# Editing a nanobody against trypsin inhibitor ClTI-1-like

The target is trypsin inhibitor ClTI-1-like, from Galeoidea.

Target sequence: MGTVRTAPNYSSDEEPDCDDFPDLPVCPMFTKRVCGTDGMTYINRCNLCLYNWLNSAKVKIRYNGFCTKTRGEDEFY

Starting nanobody, numbered sequentially along the chain: EVQLVESGGGLVQPGGSLRLSCAASGFTFSDSAIAWFRQAPGKEREGVSGINIKSGSAYYADSVKGRFTISSDNAKNTVYLQMNSLRPEDTAVYYCARANIGISGGVIYVNFGYWGKGTLVTVSS

Computed backbone of the complex, before any changes:
């Protein structure tokens, strides 16, 4: 069985499209989690935008939902 | 204790200018991000502009781009909002607030947990 993991894939990584949030730095309160290219889970896309702004970071969206990689999963793969 | 004190509000005619100040204390100013918000009567609070003090990176709501400028004076622990070309729709109580990064259950979020009391800006002929 080959190693299956969510590798970084620049062609599938999405820009967070922060211009979609005209009320930044105010973010909506709803939960719609995204997994960032930094391996961290964000409560929603707007908060990832704020994180990037606060840290001068360029985290993109790898996929929707919780990051599936845990420390143990990385050790398997 | 964290304190944020807004000042500089007032009555101004359309097309006029005002400069708001947000004096900060009780936290490490240079490692902070401060944002301006506003709330008009009967409306929800909205973001106006924000500045990352360390990097100088700034955010502006589309409705104020080109008219408002955010800046900081780190020696005075103060953030400014220069408001030019004011319009009646800019009438609101303006607040400054400090951003925090939180983590809950491994999930990152940003909130604004410390707020000033606000300063009223009225743009009216």
């Amino acid at each position: 069985m080959g190693t299956v993991r969510t590798a970084p894939n620049y062609s599938s990584d999405e820009e967070p499209d922060c211009d979609d949030f005209p009320d930044l730095p105010v973010c909506p309160m709803f939960t719609k989690r995204v997994c960032g290219t930094d391996g961290m889970t964000y409560i929603n896309r707007c908060n990832l935008c704020l994180y990037n702004w606060l840290n001068s970071a360029k985290v993109k969206i790898r996929y929707n939902g919780f990051c599936t990689k845990t420390r143990g999963e990385d050790e398997f793969y | 204790e964290v304190q944020l004190v807004e000042s500089g509000g007032g009555l101004v005619q359309p097309g006029g200018s005002l400069r708001l100040s947000c004096a900060a204390s009780g936290f490490t100013f240079s490692d902070s991000a401060i944002a301006w918000f506003r709330q008009a009567p009967g409306k929800e609070r909205e973001g106006v502009s924000g500045i990352n003090i360390k990097s100088g990176s700034a955010y502006y709501a589309d409705s104020v781009k080109g008219r408002f400028t955010i800046s900081s004076d780190n020696a005075k622990n103060t953030v400014y909002l220069q408001m030019n070309s004011l319009r009646p729709e800019d009438t609101a109580v303006y607040y400054c607030a400090r951003a925090n990064i939180g983590i809950s259950g491994g999930v990152i979020y940003v909130n604004f947990g410390y707020w000033g009391k606000g300063t009223l800006v009225t743009v009216s002929s």

Every structure here is computed, and every binding outcome is a prediction drawn from those structures rather than a measurement.

## G106→Y, I108→E and F112→V

Would G106→Y, I108→E and F112→V in the binder's CDR3 disrupt binding? Yes, predicted binding falls sharply, and no reliable pose emerges. Originally, G106 grazes target T41 and F112 rests on target P25. I108 lies against target M40, Y42 and Y51, with backbone hydrogen bonds to T41 and I43. A charge may suit that hydrophobic site poorly, but the edits cannot be separated.

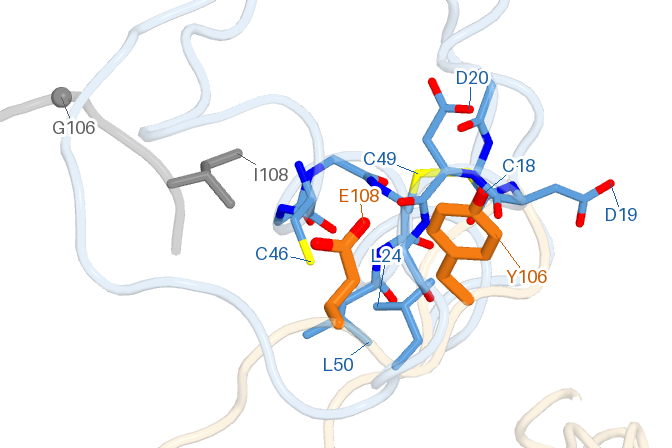
I108→E and G106→Y, laid onto the earlier pose near target D17–F21 and C46–L50, with old side chains gray, new ones orange and target residues blue. In every panel, a dashed line is a polar contact in that particular model; some don't hold up in repeat predictions, and the text doesn't count them.

## A33→L, I108→F and V110→L

Suppose we introduce A33→L in CDR1, with I108→F and V110→L in CDR3. What happens? Predicted binding drops steeply, again without a trustworthy pose. Binder A33 and V110 normally sit against the target helix, at W53 and L54 and at L50 and L54 respectively. Every replacement is larger, so crowding is plausible, though we cannot say where.

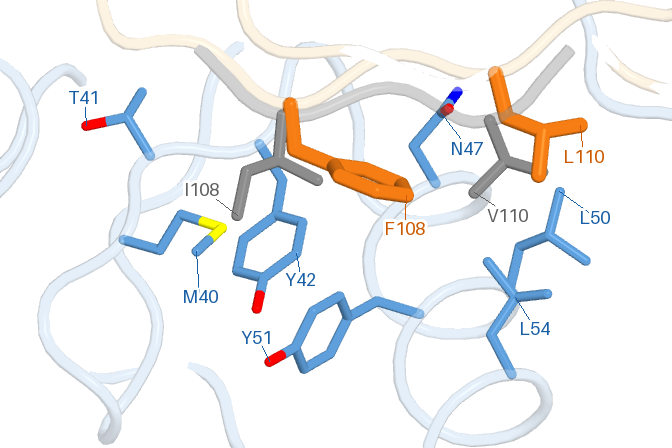
I108→F and V110→L near target M40, Y42, L50, Y51 and L54.

## Y109→F

Is Y109→F in CDR3 likely to gain or lose affinity? Probably neither: predicted affinity holds. Both rings lean on target I43, suggesting the hydroxyl is dispensable. Elsewhere, binder S57 loses its backbone hydrogen bond to target W53. The starting design remains the running best.

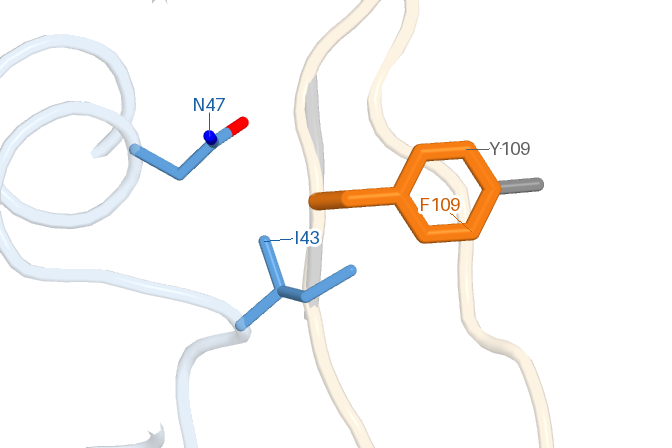
Y109→F beside target I43 and N47.

## V107→P

What happens to binding in the V107→P variant? It is predicted to fall a long way. This CDR3 valine nestles against target T41, Y42, I43 and F66, and proline keeps these neighbors while adding R33. The contacts do not explain the loss. Proline may constrain the backbone awkwardly just before binder I108 pairs with the target strand.

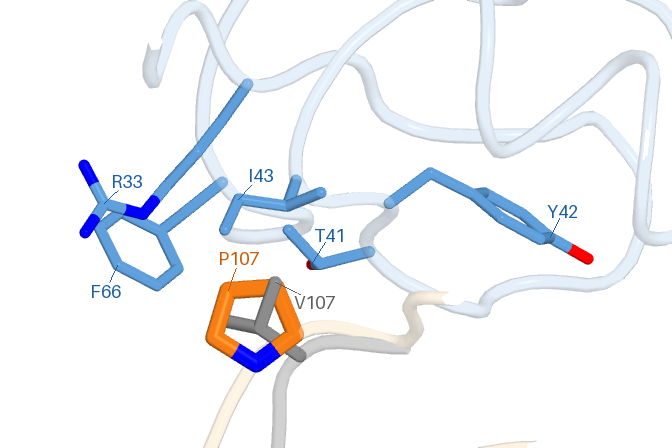
V107→P among target R33, T41, Y42, I43 and F66.

## A33→W, S57→A and I101→V

Would A33→W, S57→A in CDR2 and I101→V in CDR3 disrupt binding? Yes, severely in the prediction, and the pose moves. Binder W33 meets target L54 and N55 instead of W53 and L54. Binder A57 loses the backbone bond to target W53, V101 keeps target Y51 but releases L54, and binder A35 leaves target P25. The bulky tryptophan might displace the binder, but it is not tested alone.

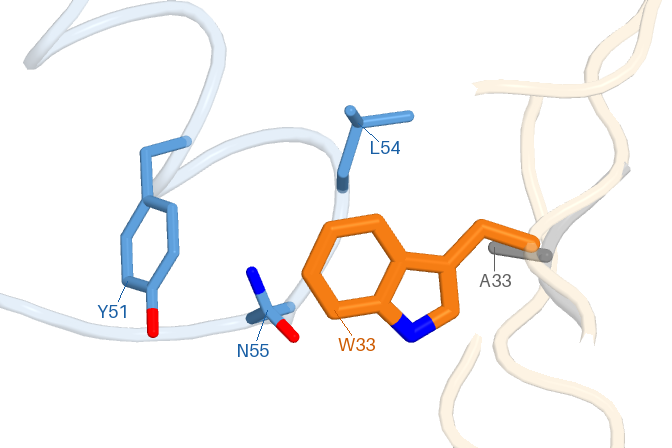
A33→W near target Y51, L54 and N55, with the old binder laid onto the new pose.

## S57→W

If we introduce S57→W, what happens to binding? Predicted binding increases. Tryptophan retains serine's backbone hydrogen bond to target W53 and adds packing against target N52 and W53. The binder's own N52 also gains a hydrogen bond to target S56. The broad ring probably covers helix surface that serine cannot reach. This variant becomes the running best.

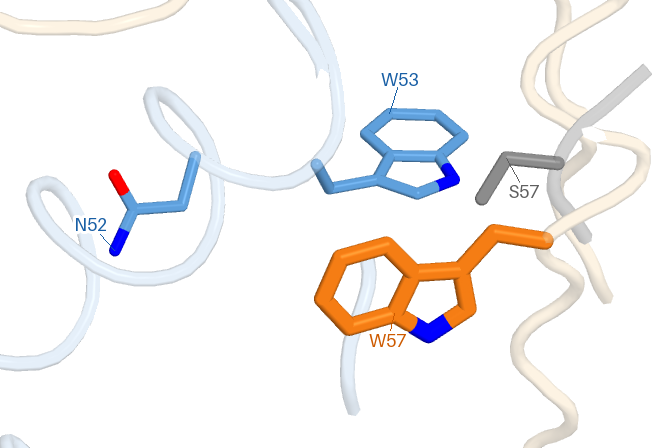
S57→W beside target N52 and W53.

## Y59→F, I101→T and I108→F

Is a variant with Y59→F in CDR2, I101→T and I108→F likely to gain or lose affinity? It is predicted to lose affinity. Binder F59 adds target P25 and L50 to L24 and W53, while F108 preserves isoleucine's contacts. The smaller, more polar T101 keeps target Y51 but loses L54. Added contacts evidently guarantee nothing, and no single edit can be blamed.

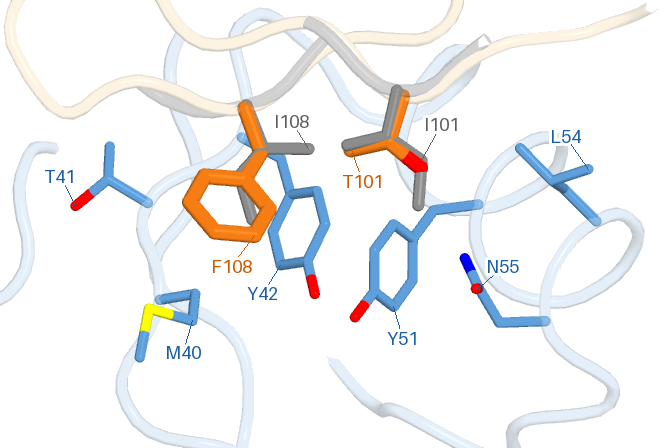
I108→F and I101→T near target M40, Y42, Y51 and L54.

## V107→P with W57 in place

What happens when V107→P is made on the current running best? Predicted binding again falls sharply. Proline touches target R33, T41, Y42 and I43, this time losing F66, and binder S55 gains a hydrogen bond to target S56. Since the penalty appears with or without the F66 contact, backbone strain is the more consistent inference.

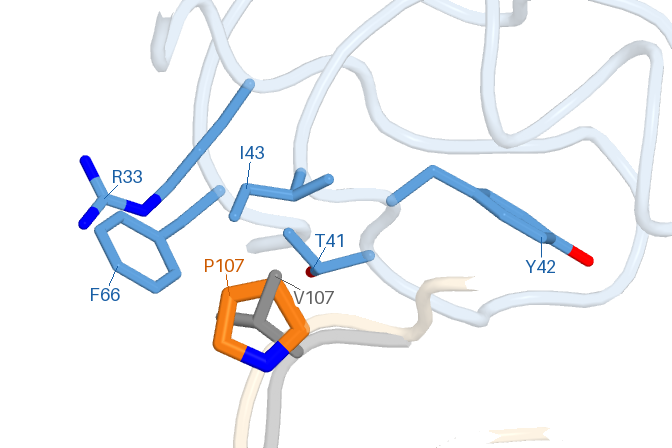
V107→P with target R33, T41, Y42, I43 and F66.

## V110→I

Would V110→I disrupt binding? No, predicted binding looks undisturbed. In the running best, V110 bonds through its backbone to target N47 and fits against L50 and Y51. Isoleucine does the same, so its extra carbon seems tolerated but unrewarded. Valine stays.

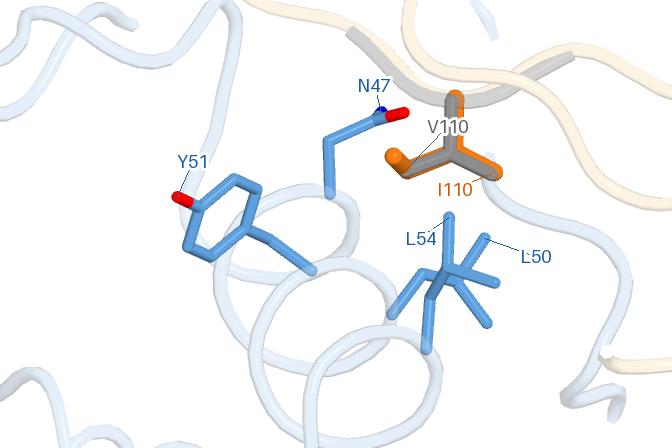
V110→I beside target N47, L50, Y51 and L54.

## V110→S

Suppose we introduce V110→S instead. What follows? Predicted binding decreases greatly. Serine keeps the backbone bond to target N47 and the contact with L50, but loses Y51. Binder N52 also loses its bond to target S56. This stretch of helix appears to need a branched, nonpolar partner as well as the backbone bond.

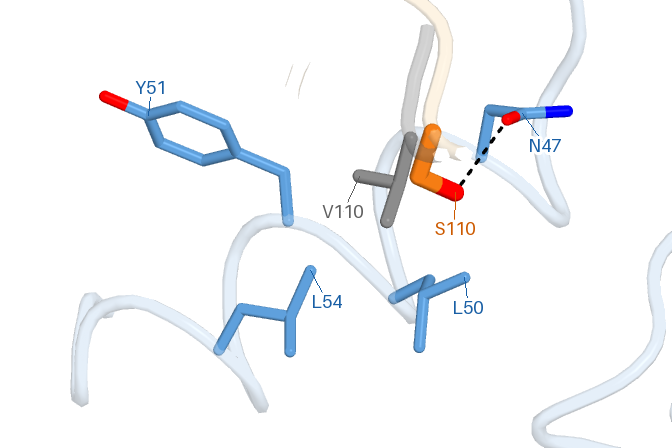
V110→S beside target N47, L50, Y51 and L54.

## A33→G

Is A33→G likely to gain or lose affinity? Likely neither, by the prediction. Glycine only brushes target W53 and L54, where alanine's methyl group sits snugly. Binder A99 in CDR3 gains contact with W53, perhaps compensating. The running best keeps alanine.

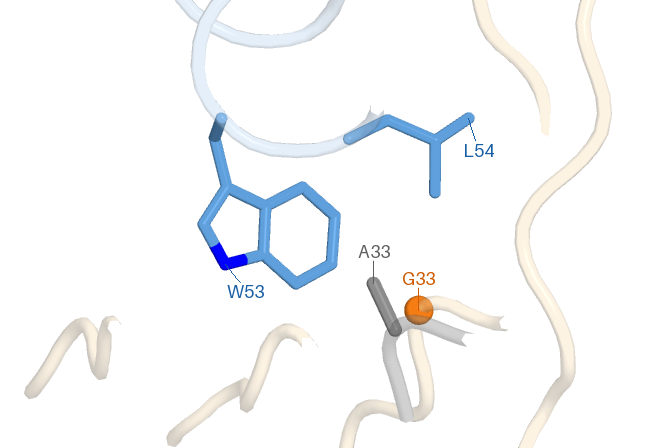
A33→G beside target W53 and L54.

## Y59→V

What happens to binding in the Y59→V variant? It is expected to stay put. Tyrosine spans target L24 and W53, whereas the shorter valine reaches only W53. An aromatic ring seems unnecessary here, but valine offers no advantage and is not carried forward.

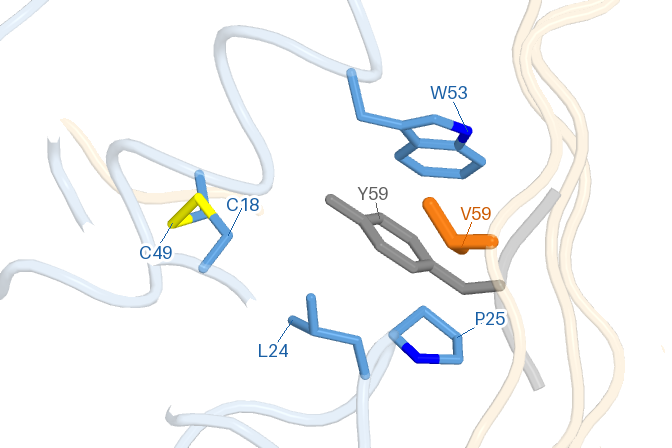
Y59→V near target L24, P25 and W53.

## S55→D, I101→V and Y109→F

Would S55→D in CDR2, together with I101→V and Y109→F, disrupt binding? No, predicted binding improves. Binder S55 only skims target S56, whereas aspartate, a good acceptor, hydrogen-bonds to it. V101 retains target Y51 without L54, and F109 stays on target I43. The new bond may help, but the credit belongs to the combination, which becomes the running best.

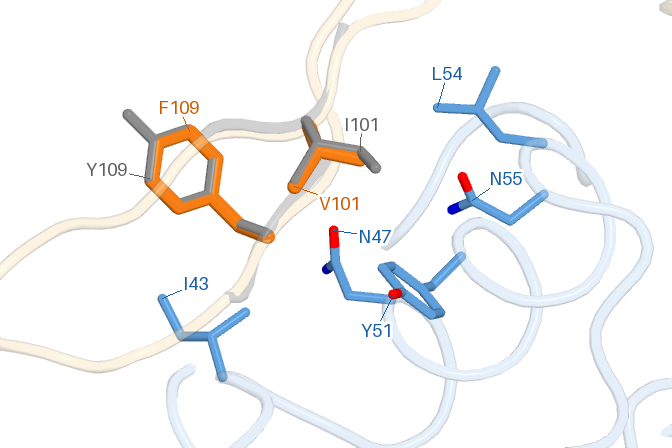
I101→V and Y109→F near target I43, Y51 and L54.

## Y59→I

Now introduce Y59→I. What happens to binding? It increases in the prediction. Isoleucine keeps target W53 and trades L24 for P25. The framework also engages that target loop: binder A61 contacts D23 and forms a backbone hydrogen bond with L24, while binder D62 forms one with P22.

Isoleucine may be compact enough to let the loop approach, yet long enough to reach P25, which valine did not do in an earlier background. This variant is the new running best.

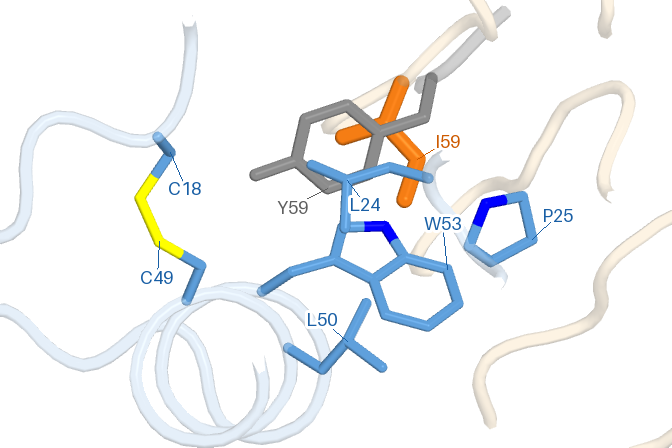
Y59→I near target L24, P25, L50 and W53.

## N52→F

Is N52→F in the binder's CDR2 likely to gain or lose affinity? It is predicted to lose a great deal. Asparagine hydrogen-bonds to target S56 and to the backbone of W53 and L54. Phenylalanine touches the same residues but cannot supply those bonds, probably leaving the helix end without its polar partner. Binder F37 also loses target P25, and binder A99 and F112 lose W53.

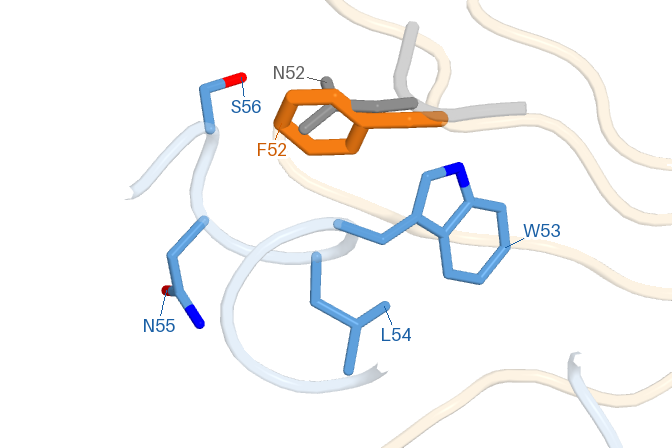
Binder N52→F beside target W53, L54, N55 and S56.

## G50→V, D55→S and W57→H

What happens with G50→V, D55→S and W57→H, all in CDR2? Predicted binding goes down sharply. Valine presses on target P25 and W53, where glycine only grazed W53. Serine loses the bond to target S56, and histidine gives up tryptophan's packing and backbone bond. Binder A35 and F37 leave target P25, and A33 leaves target L54. Crowding and lost contacts could both contribute.

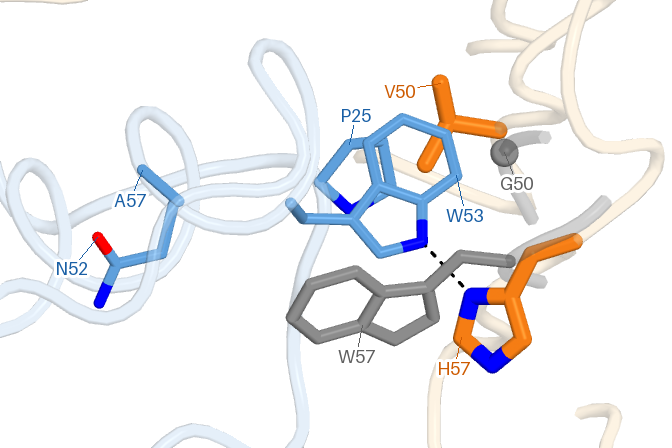
W57→H and G50→V near target P25, N52 and W53.

## I51→W

Would I51→W in CDR2 disrupt binding? No, predicted binding is about the same. Either residue makes only glancing contact with target W53, although neighboring binder N52 now packs against it. The side chain probably points away from the interface, so isoleucine stays.

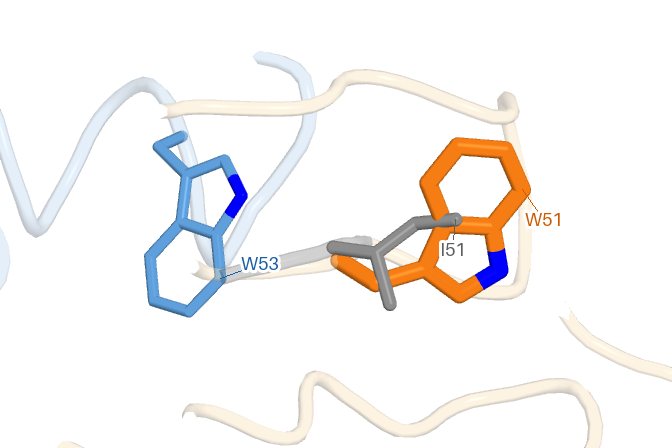
I51→W near target W53.

## The resulting design

The overall best carries S55→D, S57→W, Y59→I, I101→V and Y109→F. Its modelled interface is confident, and its predicted binding is far better than that of the starting nanobody.

Final sequence: EVQLVESGGGLVQPGGSLRLSCAASGFTFSDSAIAWFRQAPGKEREGVSGINIKDGWAIYADSVKGRFTISSDNAKNTVYLQMNSLRPEDTAVYYCARANVGISGGVIFVNFGYWGKGTLVTVSS

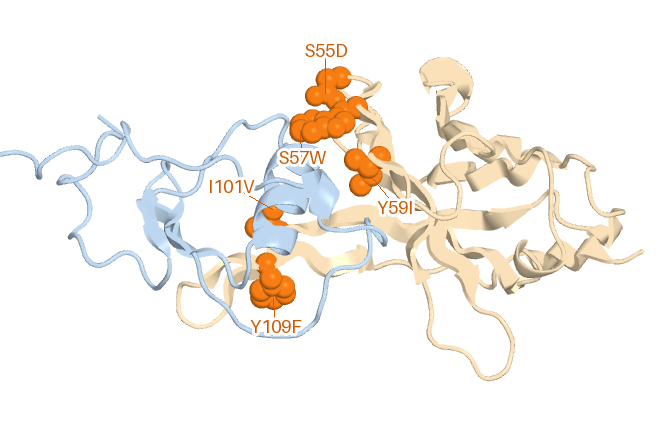
The whole final complex, with the target pale blue, the binder pale orange and side chains that differ from the start as orange spheres.

## What this target wants from a binder

The predictions favor covering the target helix around W53 and L54 with both packing and hydrogen bonds. That means tryptophan at binder position 57, asparagine at 52 and a small residue at 33. Aspartate at 55 bonds to target S56, though its benefit is seen only in combination. Isoleucine at binder 59 suits target P25 and W53, and accompanies backbone bonding from binder A61 and D62 to the target's P22–L24 loop.

In CDR3, the predictions favor keeping V107 and I108 along target M40–I43, with I108 pairing backbone to backbone. They also favor valine or isoleucine at binder 110, against target L50 and Y51. Binder 109 accepts tyrosine or phenylalanine, and 51 tolerates tryptophan.

The clearest edits to avoid are proline at binder 107, serine at 110 and phenylalanine at 52. Bulk at 33 or 50 and charge at 108 are also suspect, but appear only alongside other edits.